Tuning a minibinder against a Lentzea immunity protein

The starting design was an 88-residue minibinder that laid its first helix across a sheet and neighbouring loops of its target, immunity protein 10 of a polymorphic toxin system from Lentzea.

Target sequence: MNGRPASVGRPFASAGQNAPVIKSGFTVRTHHVDADDNYLDEDLFTVAVAEQPDGAGRQLLITAADDDEDDPDEMASYCVVDETHCTSYGGVRRADLADGVVTLEFSDRAVKQLELAGPVVELRLELEPDAVVSLAEGMREVFISGPERFRPVLGGDLA

Starting design: NEKERKRKKRKAQQLIKQLLVFLFFQKKALNDDDDDDDDDDLRKLIIEVVFDDGDEFIVELTIPKSLVKKLDFFEDLFKNNGFEFTIE

In silico complex, binder last:
């Protein structure tokens, strides 16, 4: 079953029509920060942001990993999941909050895993001021979880 | 092996968190109406993960009937990862 050649060249007549959807930053209109979750064996502290108030559109969900800090596996890190359920563990290199914008810089591996247009994703916050504070506190908590080598450098109001 | 068991558990936990956040956002959108309908039908959603030594991880959620139709994607997502997903 693995005999398919990698060089199968099929002509494709439609210019650019089948280009994959490349994901970028978005305007955040709702958020969720949840510290109390009795449904899991271990609490998975979670922060989520979404483009539309009902959670539709672009979305990023970030979960802490707090059960095994000594595990060298990247799956022991925090996890980023998007609206199409693309998943990346420990892939954020920098995270900054300034002037109502969260800026996330991803590793090359995370860019591929999350189908990103580039390594920098800007989240423009359209949230009430107390929600921005809550989101910032939650992001700090998820990003300091797990092994230190996967933790992003935190800047601005996330530092 | 031990590493694979840990990965399965983390995957299940992550999928459950995705579902919980989805439900939170959906309930938030529904509550913008002022008709506090007290006869909302509820359904139980049961997610079960069975490990190689017979241990089980079971999560039971109560969801409004109106959201059941919106869970088809999650049902597929959980089942494709080898987890039981049942709505009663």
């Amino acid at each position: 079953m693995n005999g398919r050649p990698a060089s199968v060249g099929r002509p494709f007549a439609s210019a650019g029509q089948n280009a994959p959807v490349i994901k970028s930053g978005f305007t955040v209109r709702t958020h969720h920060v949840d510290a109390d979750d009795n449904y899991l064996d271990e609490d998975l502290f979670t922060v989520a942001v979404a483009e539309q108030p009902d959670g539709a559109g672009r979305q990023l969900l970030i979960t802490a990993a707090d059960d095994d800090e000594d595990d060298p596996d990247e799956m022991a890190s925090y996890c980023v999941v998007d609206e199409t359920h693309c998943t990346s563990y420990g892939g954020v290199r920098r995270a900054d909050l300034a002037d109502g914008v969260v800026t996330l810089e991803f590793s090359d591996r995370a860019v591929k895993q999350l189908e990103l247009a580039g390594p920098v994703v800007e989240l423009r916050l359209e949230l009430e001021p107390d929600a921005v504070v809550s989101l910032a506190e939650g992001m700090r908590e998820v990003f300091i979880s797990g092994p230190e080598r996967f933790r992003p450098v935190l800047g601005g109001d996330l530092a | 092996n031990e590493k694979e068991r840990k990965r399965k558990k983390r995957k299940a936990q992550q999928l459950i968190k995705q579902l919980l956040v989805f439900l939170f956002f959906q309930k938030k959108a529904l509550n913008d109406d002022d008709d506090d309908d007290d006869d909302d039908d509820l359904r139980k959603l049961i997610i079960e993960v069975v490990f190689d030594d017979g241990d089980e991880f079971i999560v039971e959620l109560t969801i409004p009937k109106s959201l059941v139709k919106k869970l088809d994607f999650f049902e597929d997502l959980f089942k494709n990862n080898g987890f039981e997903f049942t709505i009663e």

At one end of that helix, the binder's Lys6 and Arg7 paired with the target's Asp68 and Asp73. In the middle, binder Gln14, Gln18 and Val21 covered the sheet around target Leu61 and Thr63, and toward the far end binder Phe25 rested near target His32. The binder's second helix leaned against target His85, while its second strand met target Tyr39 and Leu40.

Every structure and outcome here came from prediction, with no affinity ever measured. Each design was built from the working design, the best so far, and compared with it. All changes were made in the binder.

1. L61Q and N81Y together came out ahead in the prediction. On the binder's second strand, Gln61 gave up the leucine's contact with target Tyr39. On its second helix, Tyr81 reached target His85 with a hydrogen bond that the shorter asparagine had not made. That bond was a plausible source of the gain, though neither change was tested alone. Both entered the working design.

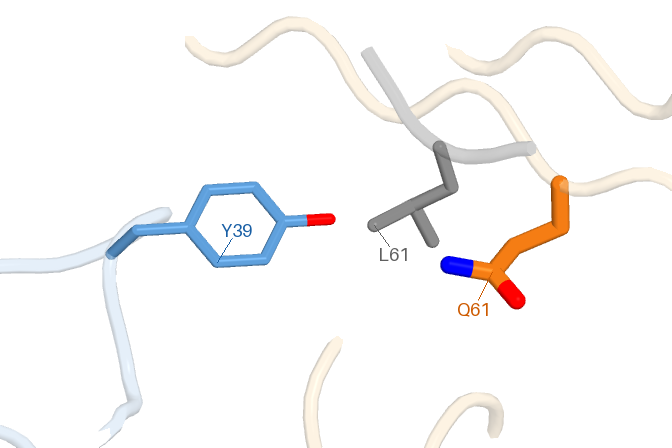
L61Q near target Tyr39, with the old side chain in gray, the new one in orange and target residues in blue. Each close-up shows one of several predicted models, with close polar atoms joined by dashes; a bond that most other predictions lack is treated as absent in the text.

2. With K17Y and N80H, the binder was predicted to bind more weakly. Its Lys17, midway along the first helix, had formed a salt bridge with target Asp34. The uncharged tyrosine instead hydrogen-bonded to target Asn38 and lay against Leu40 and Leu44, and the pose shifted. Binder position 80 made no lasting contact either way.

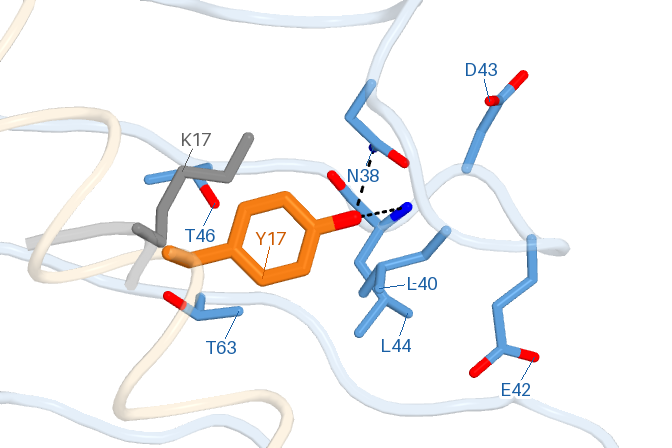
K17Y among target residues including Asn38, Leu40 and Leu44.

3. K17N with I58W fell far behind in the prediction. The binder's Asn17 hydrogen-bonded to target Thr46 and touched Leu61, but lost the salt bridge to Asp34. Trp58, on the second strand, had no stable target contact, although its bulk may have strained the binder's own fold.

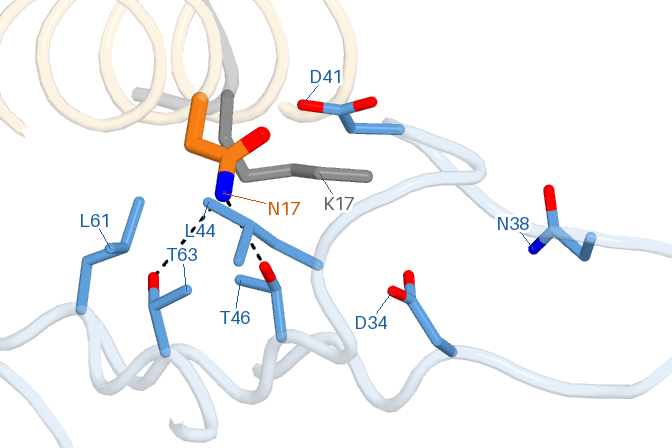
K17N with target Asp34, Thr46 and Leu61 nearby.

4. R7K and N80Q were predicted to be tolerated, with no clear gain, and were not kept. The binder's Lys7 preserved both the salt bridge to target Asp73 and the contact with Met75, so either positive side chain seemed to serve. Binder position 80 stayed off the interface.

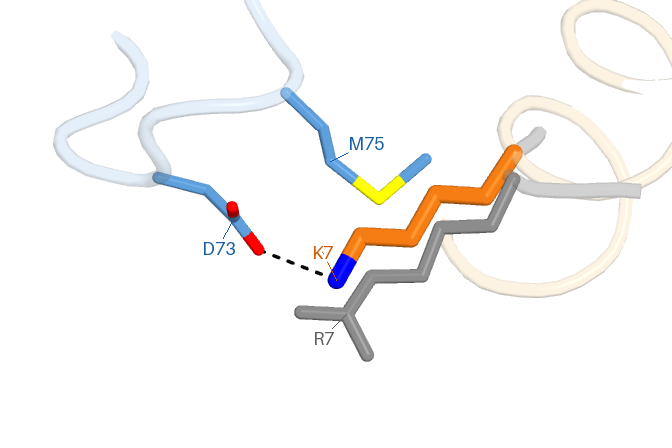
R7K beside target Asp73 and Met75.

5. The pairing of Q13P and F73M was predicted to be severely damaging. Binder Pro13 only grazed target Leu44, where the glutamine had rested, and Met73 lost the phenylalanine's contact with target Thr84. Hydrogen bonds from binder Gln18 and Tyr81 to target His85 also vanished. Proline lacks a backbone NH and may have distorted the first helix.

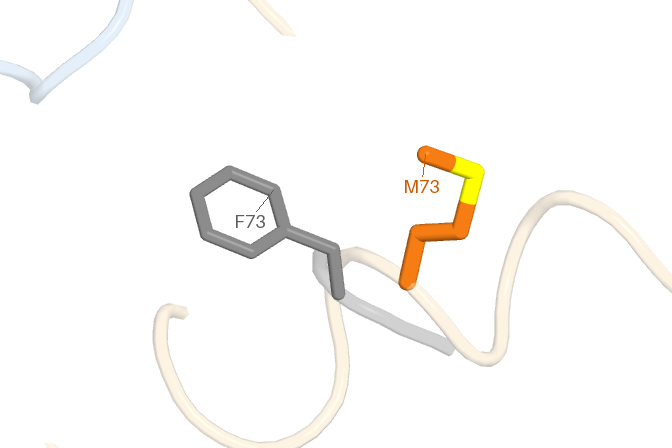
F73M, with the old binder laid onto the new pose and no target residue close enough to draw.

6. Combining L15H and K17L gave a design predicted to bind far worse. Binder His15 made fuller contact with target His85, but binder Tyr81 lost its hydrogen bond there. Leu17 traded the Asp34 salt bridge for contact with target Leu40 and Leu44. The added packing apparently could not offset the lost polar interactions.

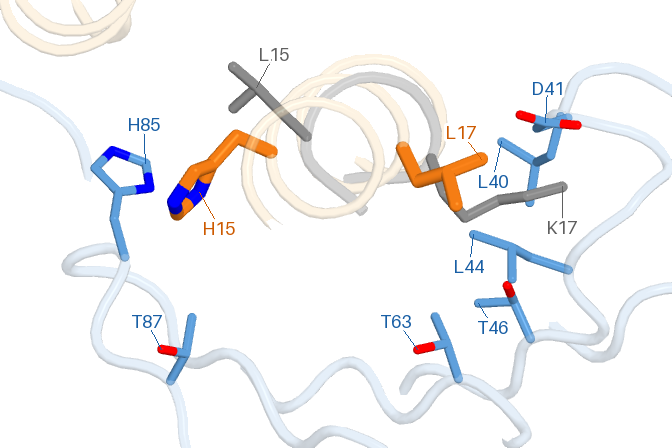
K17L and L15H with target residues including Leu40, Leu44 and His85.

7. Q13K plus F73E came out behind in the prediction. Both gained polar contacts: binder Lys13 formed a salt bridge with target Asp66, and Glu73 left target Thr84 to hydrogen-bond with His85. However, binder Arg10 and Lys11 no longer lay against target Met75, and Gln18 lost its bond to the target's Asp82 backbone. The new interactions may have come at the expense of better ones.

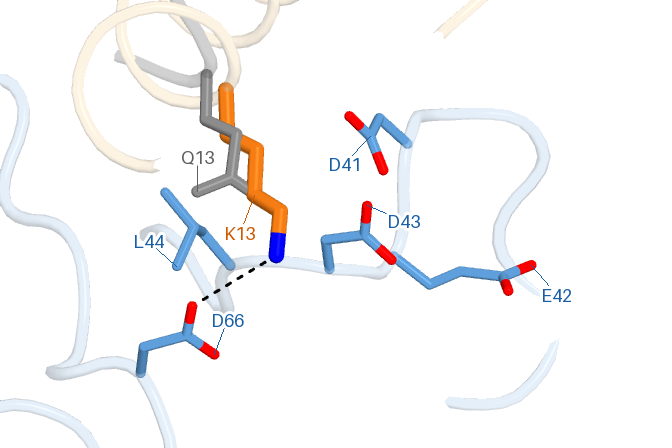
Q13K near target Leu44 and Asp66.

8. The design carrying F24L and I58A was predicted to bind worse. Binder Leu24 kept the contact with target His32 and added Tyr39, while position 58 still had no lasting target contact. Elsewhere, binder Gln14 exchanged its hydrogen bond to target Thr63 for one to Thr87. The contacts offered no clear explanation, though alanine may have supported the fold less well.

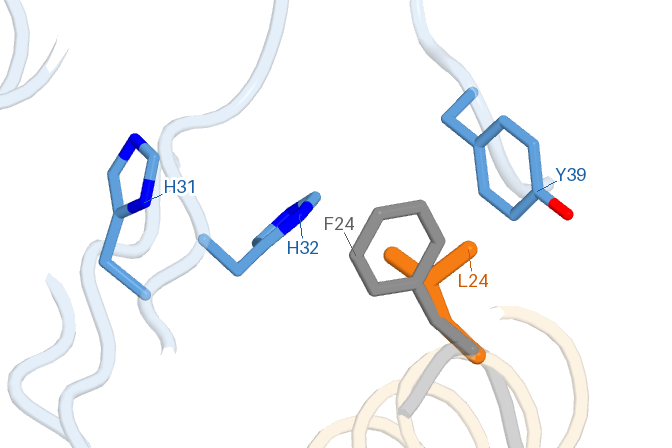
F24L beside target His31, His32 and Tyr39.

9. R7N with F24L came out level in the prediction and was not adopted. Binder Asn7 still touched target Met75 but lost the salt bridge to Asp73, which binder Lys3 took over. Leu24 again met target His32. Its acceptance here suggested that I58A had been the costlier change in the previous design.

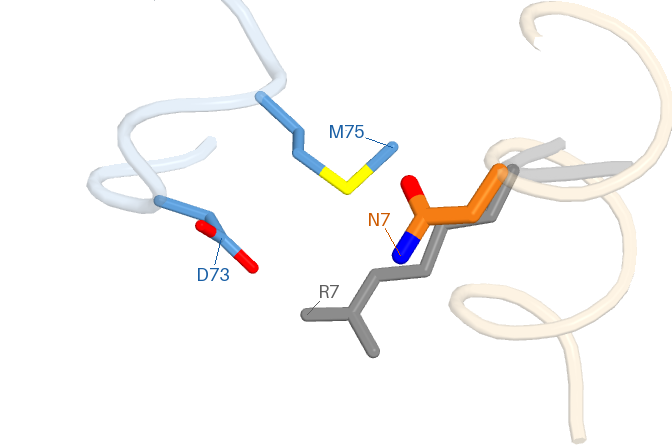
R7N next to target Asp73 and Met75.

10. After R10K and Q14N, the binder was predicted to bind much more weakly. Its Arg10 had hydrogen-bonded to target Thr63 and to the backbone of Ala64, Met75 and Ser77. Lysine, lacking arginine's broad fan of hydrogen-bond donors, kept only a contact with Met75. A helical turn away, the shorter Asn14 lost the glutamine's bond to Thr63 and only brushed the sheet.

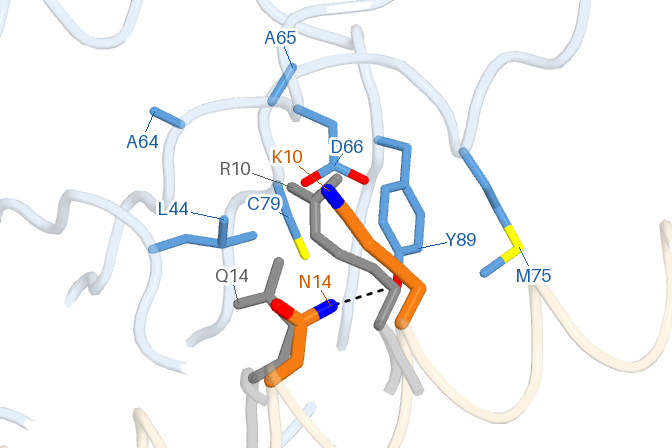
R10K and Q14N with target residues including Ala64, Met75, Cys79 and Tyr89.

11. F74W and L77K, both on the second helix, were predicted to be damaging. Binder Trp74 reached target His85, but Lys77 nearly lost the contact that leucine had made with that ring. Hydrogen bonds from binder Gln18 and Gln26 to the target backbone also disappeared. A charged side chain may have been a poor substitute for leucine's nonpolar surface.

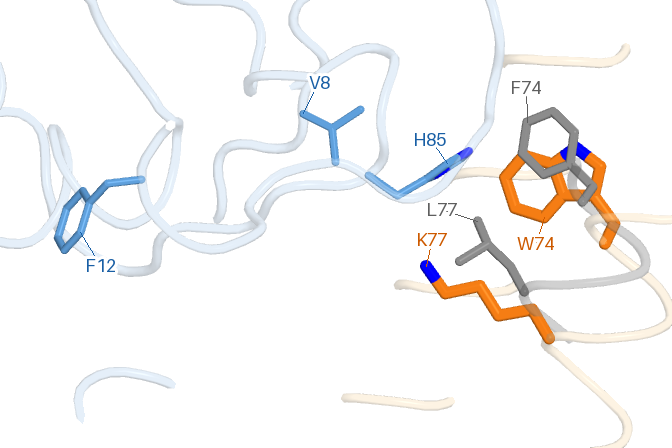
L77K and F74W near target Val8, Phe12 and His85.

12. The prediction put F22V with F57H far behind. Neither binder phenylalanine had held a lasting target contact in the working design, and Val22 and His57 only skimmed target Gln59 and Glu42, respectively. Distant contacts with target Asp68 and Met75 were lost. The local contacts did not explain so large a drop, but the rings may have helped hold the binder in shape.

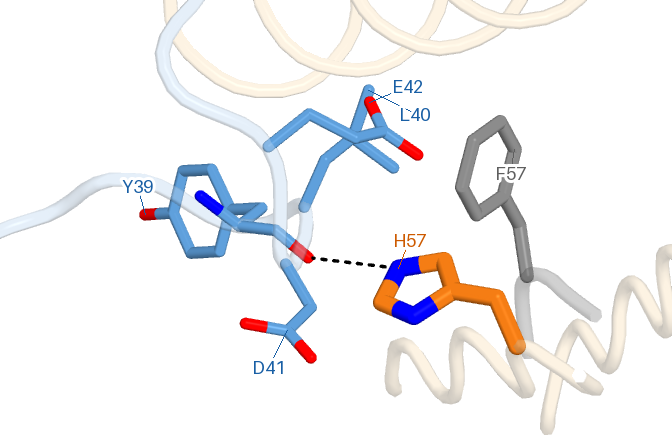
F57H near target Tyr39, Leu40, Asp41 and Glu42.

13. R10Y together with Q26Y was predicted to bind far worse. Binder Tyr10 kept a hydrogen bond to the target's Ala64 backbone and lay against Leu44 and Asp66, but lost arginine's bonds to Thr63, Met75 and Ser77. Tyr26 gave up the glutamine's bond to the target's Asp54 backbone. The interface thus lost polar anchors at both ends.

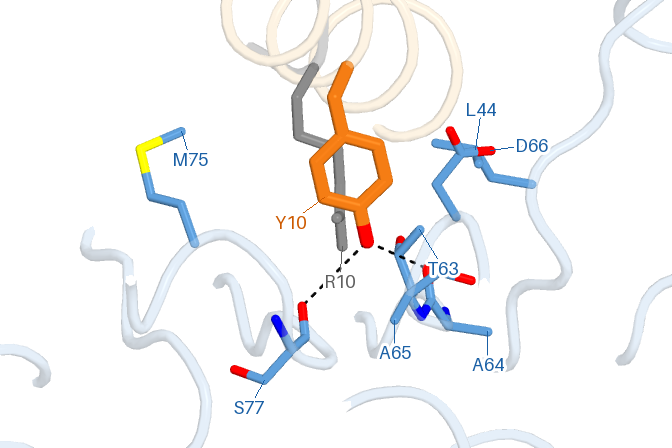
R10Y among target residues including Leu44, Ala64, Asp66 and Met75.

14. With Q14I and T62Q, the binder was predicted to bind more tightly. Its Ile14 dropped the hydrogen bond to target Thr63 and nestled against Cys79 and Tyr89, while binder Leu15 settled against target His85. Position 62, on the second strand, had no stable target contact before or after. A nonpolar side chain suiting this largely hydrophobic patch seemed the likelier explanation. Both changes joined the working design.

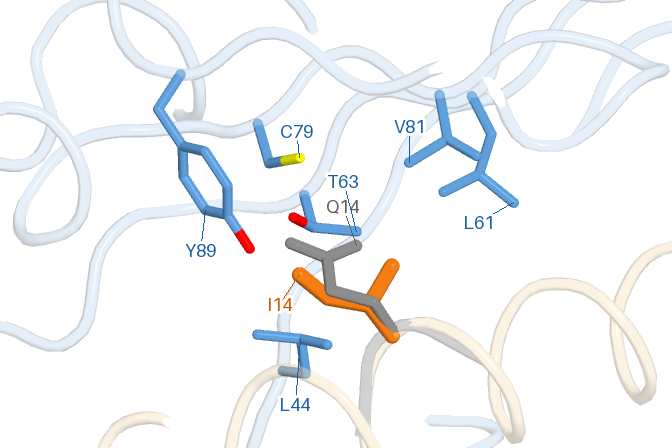
Q14I over target residues including Thr63, Cys79 and Tyr89.

15. F25N and F73R came out behind in the prediction. Binder Phe25 had spread across target Thr30, His31, His32, Ala50, Asp54 and Gly55, whereas the small, polar asparagine touched only Gly55. Binder Arg73 left target Thr84 for a hydrogen bond to the Glu83 backbone, and binder Leu15 and Tyr81 lost their hold on target His85. Either site could have accounted for the decline.

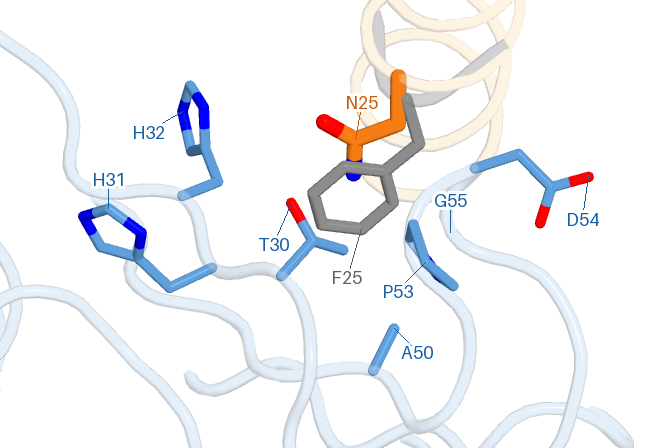
F25N with target residues including Thr30, His32 and Gly55.

16. R10K, now paired with F22M, was predicted to be strongly damaging. Binder Lys10 kept the bond to the target's Met75 backbone but lost those to Ala64 and Ser77, and the pose shifted. Met22, like the phenylalanine, made only glancing contact. A large drop with yet another partner change suggested that Arg10 mattered for more than its charge.

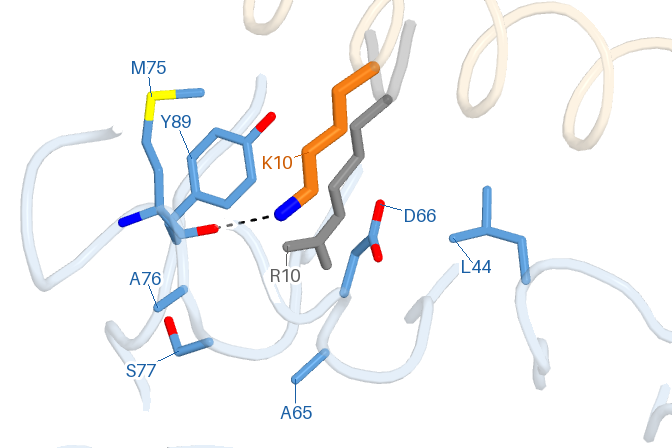
R10K near target residues including Met75, Ser77 and Tyr89.

17. K17T with F25I was predicted to be tolerated, but brought no advantage and was set aside. Binder Thr17 kept contact with target Thr46 while losing the Asp34 salt bridge, and Ile25 touched only target Asp54. The pose shifted, and binder Lys6 gained salt bridges to target Asp68 and Asp71, which may have compensated. Neither Lys17 nor Phe25 therefore appeared indispensable.

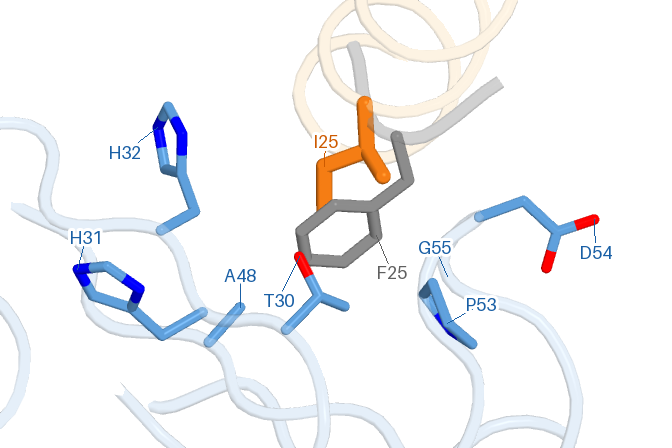
F25I among target residues including Thr30, His32 and Asp54.

18. For Q13H with Q18N, the binder was predicted to bind more weakly. Its His13 made closer contact with target Leu44. Asn18 still met target Leu61 and His85 but lost the bond to the Asp82 backbone, probably because it was shorter than glutamine. Binder Lys3 also replaced Arg7 as the partner of target Asp73.

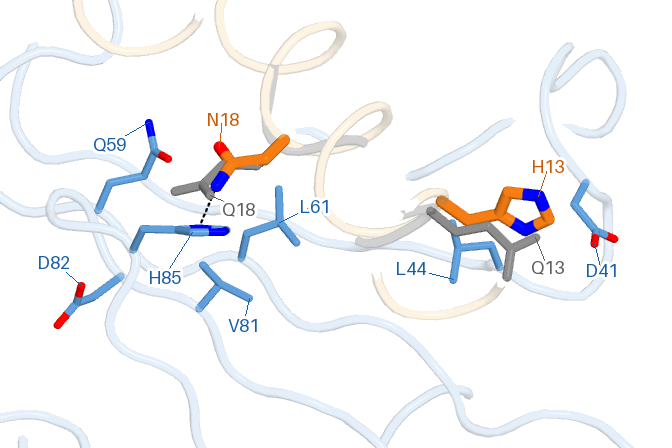
Q18N and Q13H with target residues including Leu44, Leu61, Asp82 and His85.

The best overall was design 14, which carried Q14I, L61Q, T62Q and N81Y. It was predicted to bind far better than the start, with a confidently modelled interface.

Final design: NEKERKRKKRKAQILIKQLLVFLFFQKKALNDDDDDDDDDDLRKLIIEVVFDDGDEFIVEQQIPKSLVKKLDFFEDLFKNYGFEFTIE

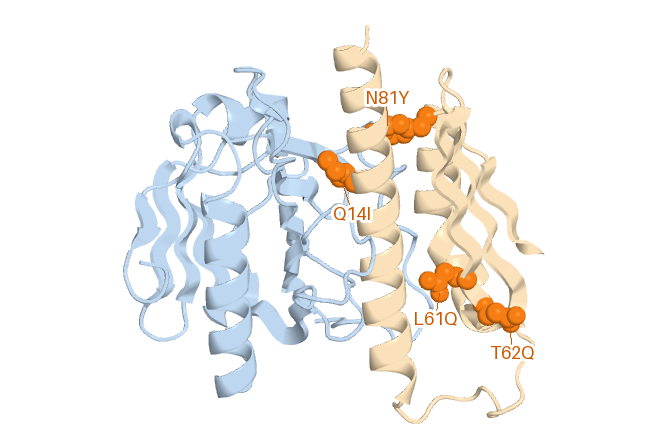
The final complex, with the target in pale blue, the binder in pale orange and side chains that differ from the start as orange spheres.

Because changes came in pairs, the lessons for single positions remain inferences. The predictions favored a long binder helix anchored by Arg10, donating hydrogen bonds to the target backbone at Ala64, Met75 and Ser77. They also favored nonpolar Ile14 against target Cys79 and Tyr89, and Gln18 with enough reach for both target Asp82 and His85. Around His85, the preferred binder supplied Leu15 and Leu77 for packing and Tyr81 for a hydrogen bond, with Phe73 on neighbouring target Thr84.

Other binder positions had some latitude. Lys17 paired well with target Asp34 and Phe25 covered the patch around target His32, although threonine and isoleucine were tolerated together in a shifted pose. Position 7 accepted lysine, or asparagine when another residue took over target Asp73, and position 24 could accept leucine.

The predictions argued against replacing Arg10, placing proline in the main helix, or putting a charge at position 77. They also urged caution with binder Phe22, Phe57 and Ile58, which had little or no target contact in the final design but may have supported its fold.